The target is the Co2+/Mg2+ efflux protein ApaG from Oceanospirillum.

Target sequence: MTELTSPTTPEQPENVADLIAVSVEPRFIKAESSADKAQHVFSYRVTIKNGHASTVQVLGRYWKITDGNGSEEEVSGKGVVGEQPVIPSGEQYVYTSGAVFPTPIGFMQGHLELLDVDKGETFKVLVPTFRLAMPSILQ

Starting nanobody, numbered sequentially along the chain: QLQLVESGGGLVQAGGSMRLSCAASGSISLSLEGWHRQAPGKQRELVAAIFSSATEYDDSVKGRFTISRDNTKNTVYLQMNSLKVEDTAVYYCARQRISRLGRYYWGQGTQVTVSS

Co-folded model of the target and the binder:
């Protein structure tokens, strides 16, 4: 028997971080790189899409950076690219940054720290490990 | 210590062209440069970025805007063609030193107004 009911307020997700989509698109910068100097330069474009009903603000980021020799470094700081963008519901923010590795392959992972502007609460959004690699080493 | 100075903004008719310049007062050996804009009531958004010879553009400006760099003048340009009223904004140049803790520098902005 199919029951007709009025829509009720949808249940809100328990983990607001699942509503924030972060994607990263790295690119090898050949002109600035030199294997002889152990210098492998990349840019990476980050897209932050707000699927949450609330407005969110990016407060900071944390990166764990791993080179091809397994050496690790951690970096953190306020904001992204010198600002703390406010992202309304359904909108996105895009920025580009860069990294230098001593090896032709490396990895970054971490999280963004966000503020739910409507609730005044902070939460973290994981950024899954992404690979930064010279195209030739991927062959 | 690094200072960025934008110039070239102003009033232009829709369909027109304008070139913005961003001169830097110091040098950073490895930097990513970009142009951002902020329209009234909106967040600052990336318009174009250049790193060495690699460029990236927001979809709304592809084919109309061109970012370029003159290394001898330590200056980054934004050539804006086929301007639309929705391109009206304050345009900011930015430069980031590429390092694991690199500093990001912003100019003070230049107004671009596109009239119909």
């Amino acid at each position: 028997m199919t029951e007709l009911t009025s829509p009720t307020t949808p249940e809100q997700p328990e983990n607001v971080a699942d509503l924030i989509a972060v994607s990263v698109e790295p690119r090898f910068i050949k002109a600035e790189s030199s294997a002889d100097k152990a210098q492998h330069v990349f840019s990476y474009r980050v897209t932050i899409k707000n699927g949450h009903a609330s407005t969110v603000q990016v407060l900071g980021r944390y990166w764990k950076i791993t080179d091809g020799n397994g050496s690790e470094e951690e970096v953190s700081g306020k904001g992204v690219v010198g600002e703390q963008p406010v992202i309304p519901s359904g909108e996105q923010y895009v920025y580009t940054s860069g990294a230098v590795f001593p090896t032709p392959i490396g990895f970054m992972q971490g999280h963004l720290e966000l503020l739910d502007v409507d609730k005044g609460e902070t939460f973290k959004v994981l950024v899954p490990t992404f690979r930064l690699a010279m195209p030739s080493i991927l062959q | 210590q690094l200072q960025l100075v934008e110039s070239g903004g102003g009033l232009v008719q829709a369909g027109g062209s304008m070139r913005l310049s961003c001169a830097a007062s110091g040098s950073i050996s490895l930097s990513l440069e970009g142009w951002h804009r902020q329209a009234p009531g909106k967040q600052r958004e990336l318009v174009a970025a250049i790193f060495s010879s690699a460029t990236e553009y927001d979809d709304s400006v592809k084919g109309r805007f061109t970012i370029s760099r003159d290394n001898t003048k330590n200056t980054v340009y934004l050539q804006m063609n086929s301007l639309k009223v929705e391109d009206t904004a304050v345009y900011y140049c930015a430069r980031q030193r590429i390092s694991r803790l690199g500093r990001y520098y912003w100019g003070q902005g230049t107004q671009v107004t596109v009239s119909s």

Every structure and effect on binding described here is computed, not measured.

Step 1. Is L101W predicted to make the binder less effective at binding the target?

Result: Yes, less effective. The binder's Leu101, in the CDR3 loop, only grazes target Val75, and with tryptophan there the complex cannot be modelled reliably. The large ring may be hard to accommodate. The starting design remains the reference.

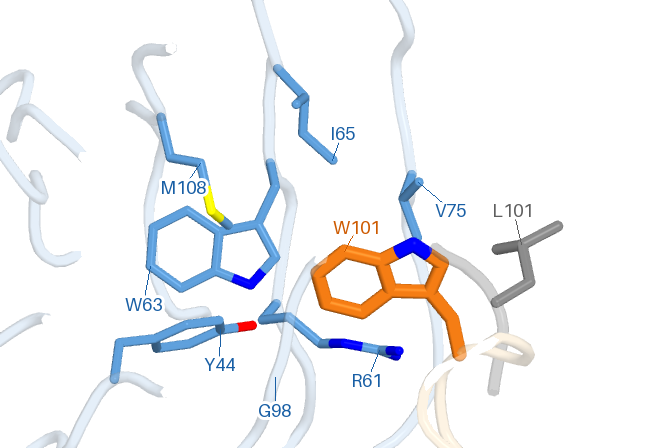
L101W near target Arg61, Trp63 and Val75, with the old side chain gray, the new one orange and target residues blue. These views use one predicted model apiece and draw its polar contacts as dashes; only those that persist from model to model count as bonds in the text.

Step 2. Is L30F expected to leave the target bound more firmly than the reference does?

Result: No, less firmly, by prediction. In CDR1, Leu30 rests against target Glu32 and Val41. Phenylalanine gives no dependable binding arrangement, perhaps because its rigid ring fits poorly where leucine sits.

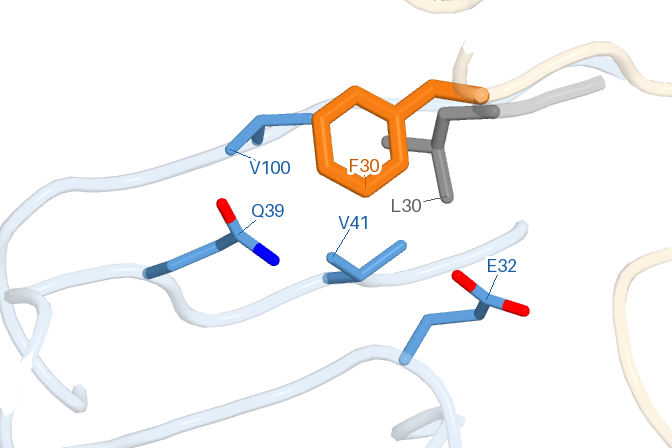
L30F beside target Glu32, Gln39 and Val41.

Step 3. Judge the L30N variant: does predicted binding drop?

Result: Yes, it drops. Asparagine is close to leucine in size but polar, a poor partner for target Val41, and the binder's placement is again uncertain. Together, these two mutations suggest that both shape and hydrophobicity matter here.

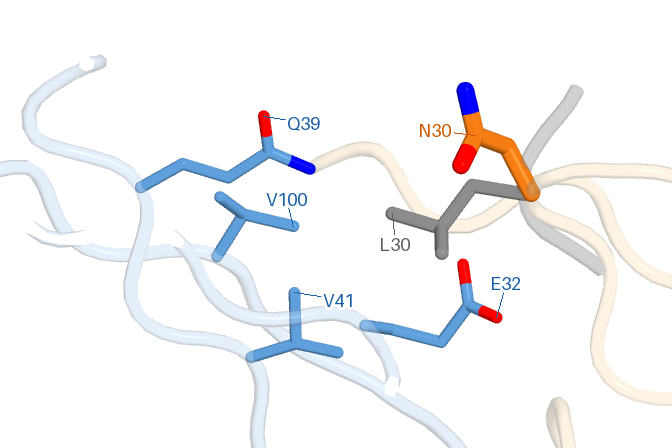
L30N with target Glu32, Val41 and Val100.

Step 4. Would the Y104R variant be expected to bind less well than the reference?

Result: Yes, weaker binding is predicted. Tyr104 of CDR3 lies against target Val81 and Gly82, whereas the arginine variant cannot be placed with confidence. Glycine leaves the backbone exposed, which probably suits a flat ring better than a flexible, charged chain.

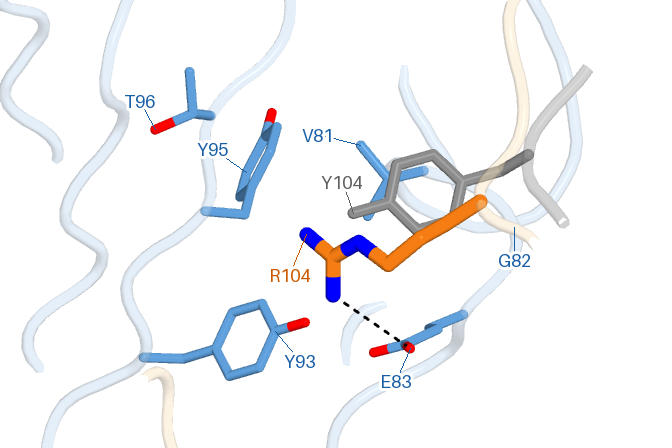
Y104R next to target Val81, Gly82 and Glu83.

Step 5. Is the A54Y variant worth pursuing for binding?

Result: Not for binding, which is predicted to be about the same. Ala54 in CDR2 touches target Arg27, and tyrosine reaches Ile29 as well. The added contact brings no clear benefit, so alanine stays.

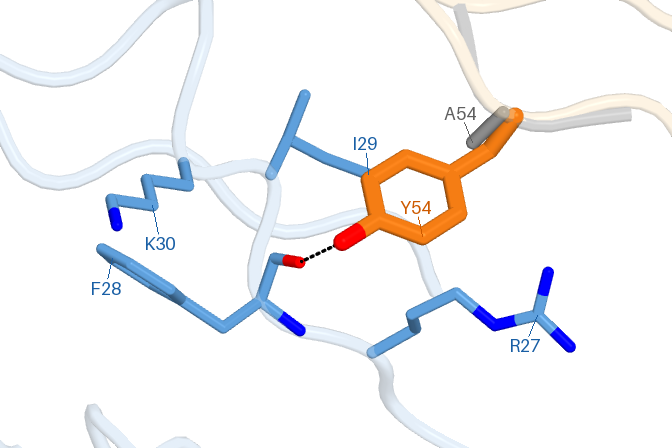
A54Y alongside target Arg27 and Ile29.

Step 6. What does L32H/F51L do to the modelled strength of the complex?

Result: Nothing notable. In CDR1, His32 sits against target Thr96 and Ser97 as leucine did. In CDR2, Leu51 keeps target Ile29 but gives up phenylalanine's contacts with Glu32 and Val41. Elsewhere, binder Gln96 and Tyr104 gain hydrogen bonds to the target backbone and Ile98 meets target Val100, while Trp106 leaves target Glu83. Gains and losses may cancel, and neither mutation is kept.

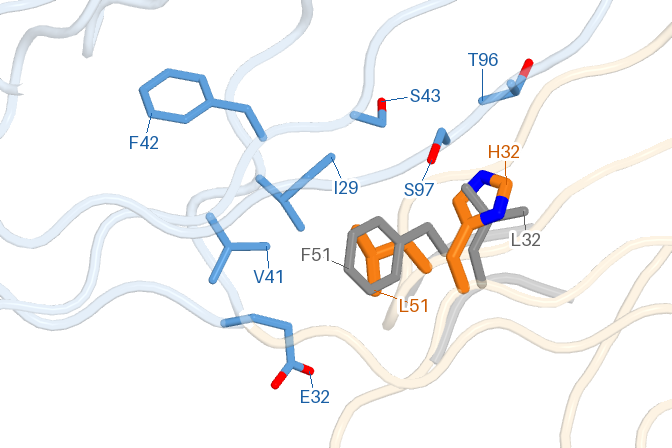
L32H/F51L among target Ile29, Glu32, Val41, Thr96 and Ser97.

Step 7. Is I98V expected to render the binder less effective at binding the target?

Result: No, it is predicted to be more effective. At this CDR3 position, valine contacts target Gly98 and Ala99 just as isoleucine did, so the contacts do not explain the gain. A slightly smaller side chain may settle more easily against these small residues. This variant becomes the reference.

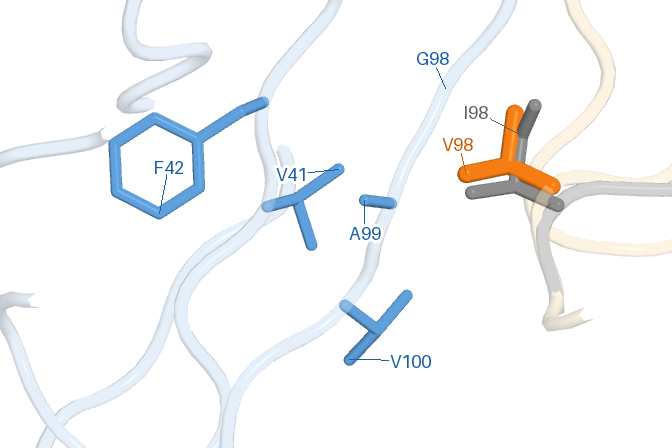
I98V facing target Gly98, Ala99 and Val100.

Step 8. In your view, is L32F predicted to leave the target held more firmly than the reference does?

Result: No, far less firmly in the prediction. Binder Leu32 lies on target Thr96 and Ser97, and no trustworthy pose emerges with phenylalanine. Histidine was tolerated here alongside F51L, so the trouble may be phenylalanine's greater bulk against the target strand.

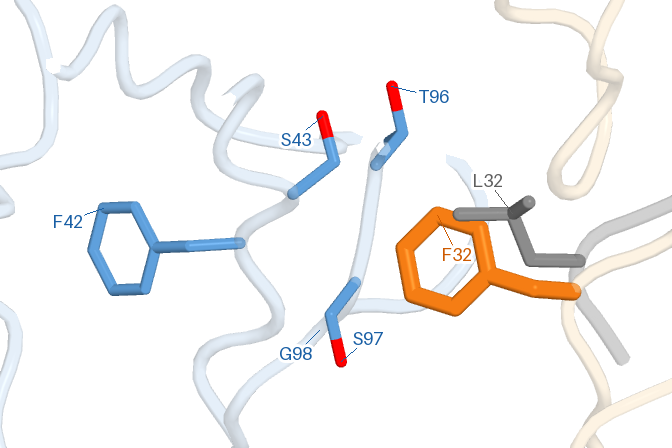
L32F near target Ser43, Thr96 and Ser97.

Step 9. Judge the T55S/V98I variant: does computed binding drop?

Result: Yes, it drops sharply. In the reference, Thr55 of CDR2 makes a backbone hydrogen bond to target Arg27, and Val98 meets target Gly98 and Ala99. The variant has no reliable placement. V98I undoes the earlier gain, but the starting design had a defined pose with Ile98, so T55S probably contributes. Threonine's branch may help hold the backbone in shape.

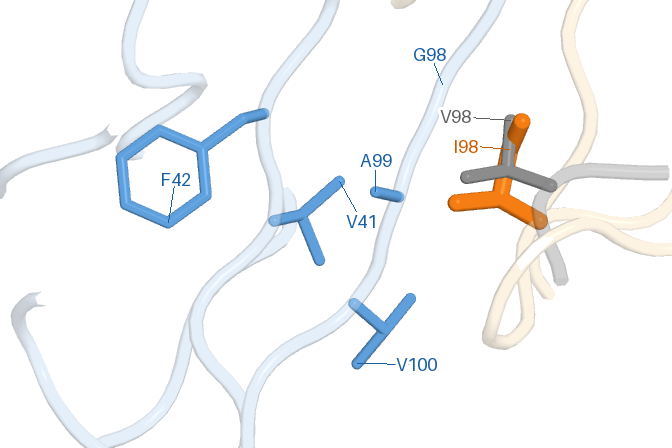
The V98I mutation of this pair, with target Gly98 and Ala99.

Step 10. Would the S99G variant be expected to bind less well than the reference?

Result: No; far better binding is predicted. Ser99 of CDR3 only brushes target Gly98, and glycine makes no lasting contact. Binder Gln96 gains a hydrogen bond to the backbone of target Thr96, while Arg44 and Leu101 lose packing against target Glu83 and Val75, respectively. Glycine permits backbone angles that other residues resist, which may let the loop seat better. S99G joins I98V in the reference.

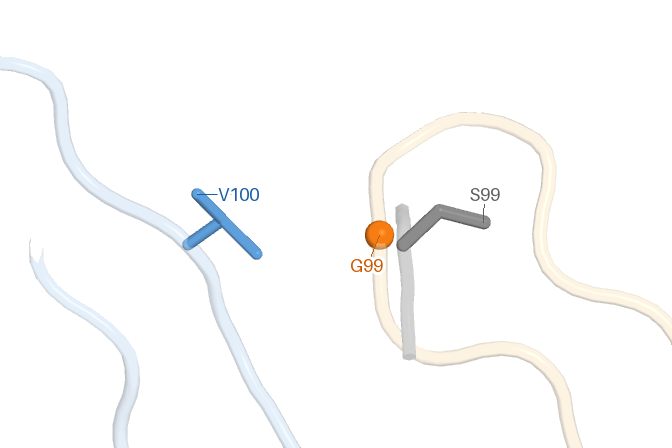
S99G shown with target Val100.

Step 11. Is the L30P/G102R variant worth pursuing for binding?

Result: No, it is predicted to bind far worse. Pro30 only skims target Glu32 and Val100, where leucine leaned on Glu32, and binder Val98 loses target Ala99. In CDR3, Arg102 hydrogen bonds to target Ser97 and the Gly98 backbone, where glycine had no stable contact. Proline may distort CDR1, but this step cannot separate the two mutations.

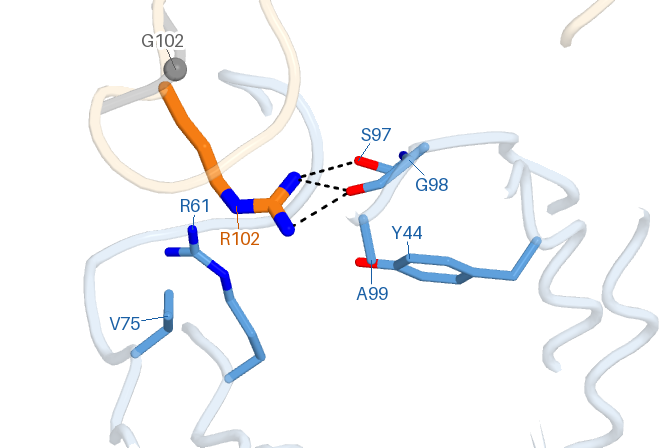
The G102R mutation of this pair, with target Arg61, Ser97 and Gly98.

Step 12. What does L32F do to the predicted strength of the complex now that the binder carries Gly99?

Result: It greatly weakens the modelled complex. Leucine's fit against target Thr96 and Ser97 again gives way to an uncertain pose. The change in CDR3 apparently makes no room for phenylalanine here.

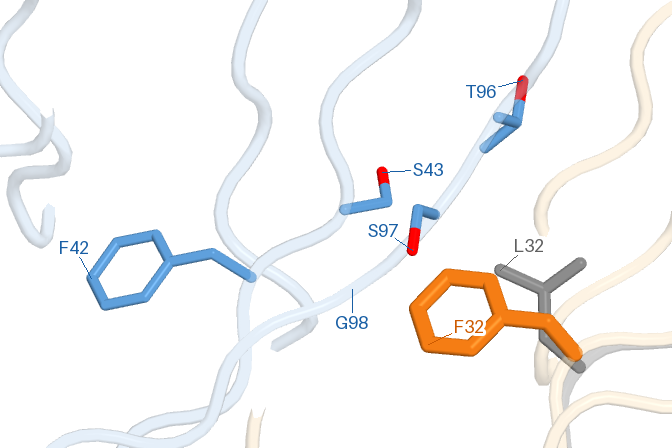
L32F beside target Thr96, Ser97 and Gly98.

Step 13. Is Q96H/Y104M expected to make the binder less effective?

Result: Yes, less effective. In CDR3, Gln96 hydrogen bonds to target Ser97 and the Thr96 backbone, whereas histidine merely grazes target Arg61. Met104 keeps target Gly82 but loses tyrosine's contact with Val81 and hydrogen bond to Ser97. The binder shifts: its Leu32 trades target Ser97 for Val81, His36 engages target Glu83, and Phe51 leaves target Ile29 and Glu32. The lost hydrogen bonds may have kept it aligned, though neither mutation can be blamed alone.

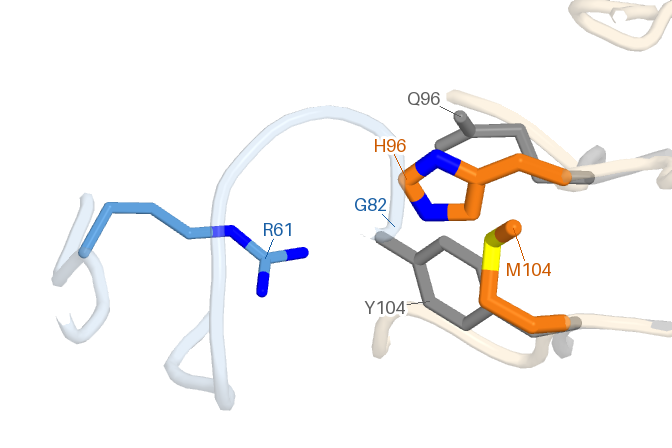
Q96H/Y104M near target Arg61 and Gly82, with the old binder laid onto the new pose.

Step 14. Would you say A54I is predicted to leave the target bound more firmly than the reference does?

Result: No, much less firmly, as computed. Binder Ala54 now only brushes target Arg27 and Ile29, and isoleucine presses on Ile29. However, Thr55 and Gln96 lose their backbone-mediated hydrogen bonds with target Arg27 and Thr96, and Phe51 loses target Glu32. Since the larger tyrosine was tolerated in an earlier reference, branching next to the backbone is a likelier cause than size.

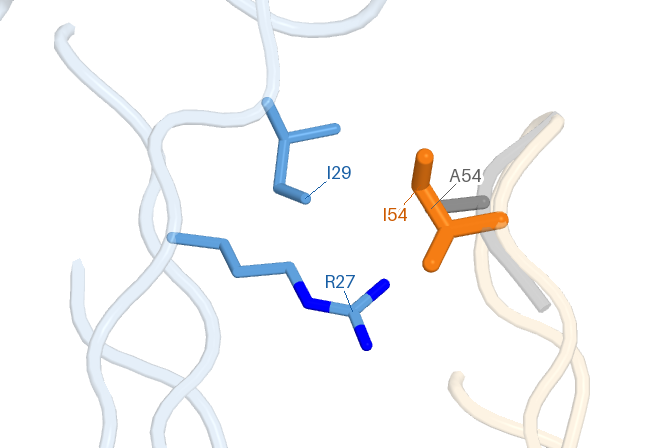
A54I next to target Arg27 and Ile29.

Step 15. Judge the Q96E/G102R variant: does predicted binding drop?

Result: No, it climbs. Glu96 keeps glutamine's packing and hydrogen bond with target Ser97, and bonds to the target backbone at Gly98 instead of Thr96. Arg102, replacing a glycine with no steady contact, also bonds to that Gly98 backbone. The gain comes even though Arg102 lies near the like charge of target Arg61 and binder Arg100 loses its salt bridge to target Glu73. Glutamate may offset the added positive charge, but neither mutation is tested alone. Both enter the reference.

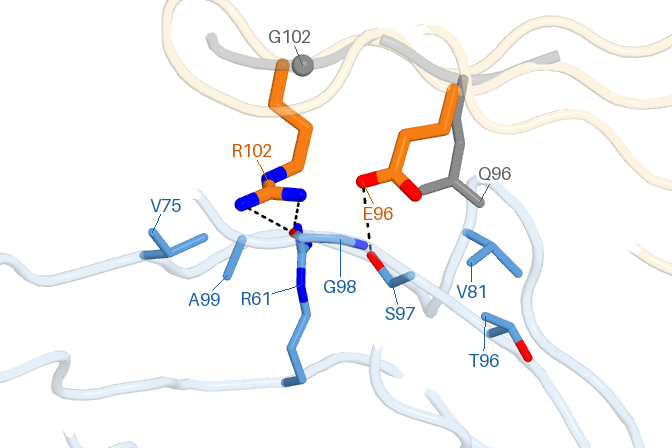
Q96E/G102R among target Arg61, Thr96, Ser97 and Gly98.

Step 16. Is the S52F variant expected to bind less well than the reference?

Result: Yes, far weaker binding is predicted. Ser52 of CDR2 touches target Glu32, and phenylalanine adds Val41. Its CDR2 neighbours gain some packing, but binder Leu30 and Phe51 both lose target Glu32, and Glu96 no longer packs against target Ser97. The ring seems to make room for itself at their expense.

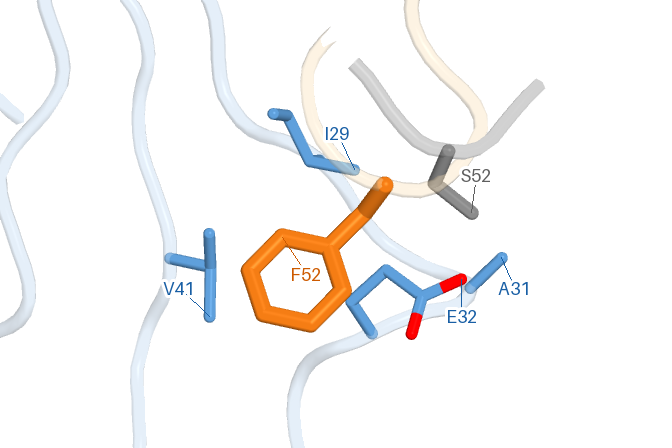
S52F with target Ile29, Glu32 and Val41.

Step 17. Is the L101G variant worth pursuing for binding?

Result: Not for binding; the prediction is essentially unchanged. Binder Leu101 no longer makes a consistent target contact, and neither does glycine. The side chain appears dispensable, although enlarging it to tryptophan was unfavorable earlier. The reference keeps leucine.

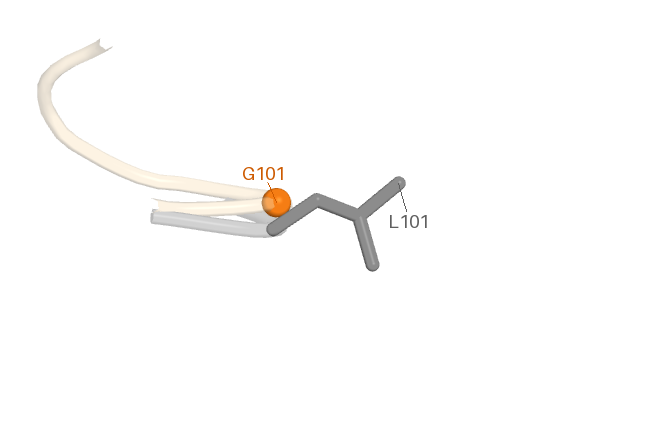
L101G, with no target residue close enough to be drawn.

The best design is I98V/S99G/Q96E/G102R, which has a confidently modelled interface and is predicted to bind far better than the starting nanobody.

Final sequence: QLQLVESGGGLVQAGGSMRLSCAASGSISLSLEGWHRQAPGKQRELVAAIFSSATEYDDSVKGRFTISRDNTKNTVYLQMNSLKVEDTAVYYCARERVGRLRRYYWGQGTQVTVSS

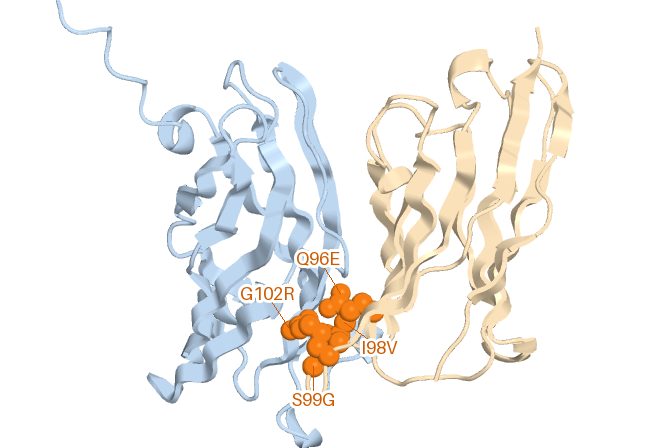
The whole final complex, with the target pale blue, the binder pale orange and side chains that differ from the start as orange spheres.

The predictions favor a CDR3 that fits closely along the target strand from Thr96 to Ala99. In the binder, that means a compact valine at 98, glycine at 99, and Glu96 with Arg102 as hydrogen-bonding partners for the strand. Binder Tyr104 and Trp106 supply aromatic cover for target Val81 to Glu83, while framework Arg44 forms a salt bridge with target Glu83 and Leu46 rests on target Val94 and Tyr95.

In CDR1 and CDR2, the predictions favor leucines at 30 and 32, a small residue at 52, and threonine at 55 beside target Arg27. Binder Phe51 covers target Ile29, Glu32 and Val41, though leucine is tolerated there together with His32, and Glu56 pairs with target Arg45.

They argue against phenylalanine at binder positions 30, 32 or 52, asparagine at 30, isoleucine at 54, tryptophan at 101 and arginine at 104, as well as the pairs L30P/G102R, T55S/V98I and Q96H/Y104M. On this surface, trimming CDR3 at positions 98 and 99 does more for predicted binding than any of the larger hydrophobic side chains tried.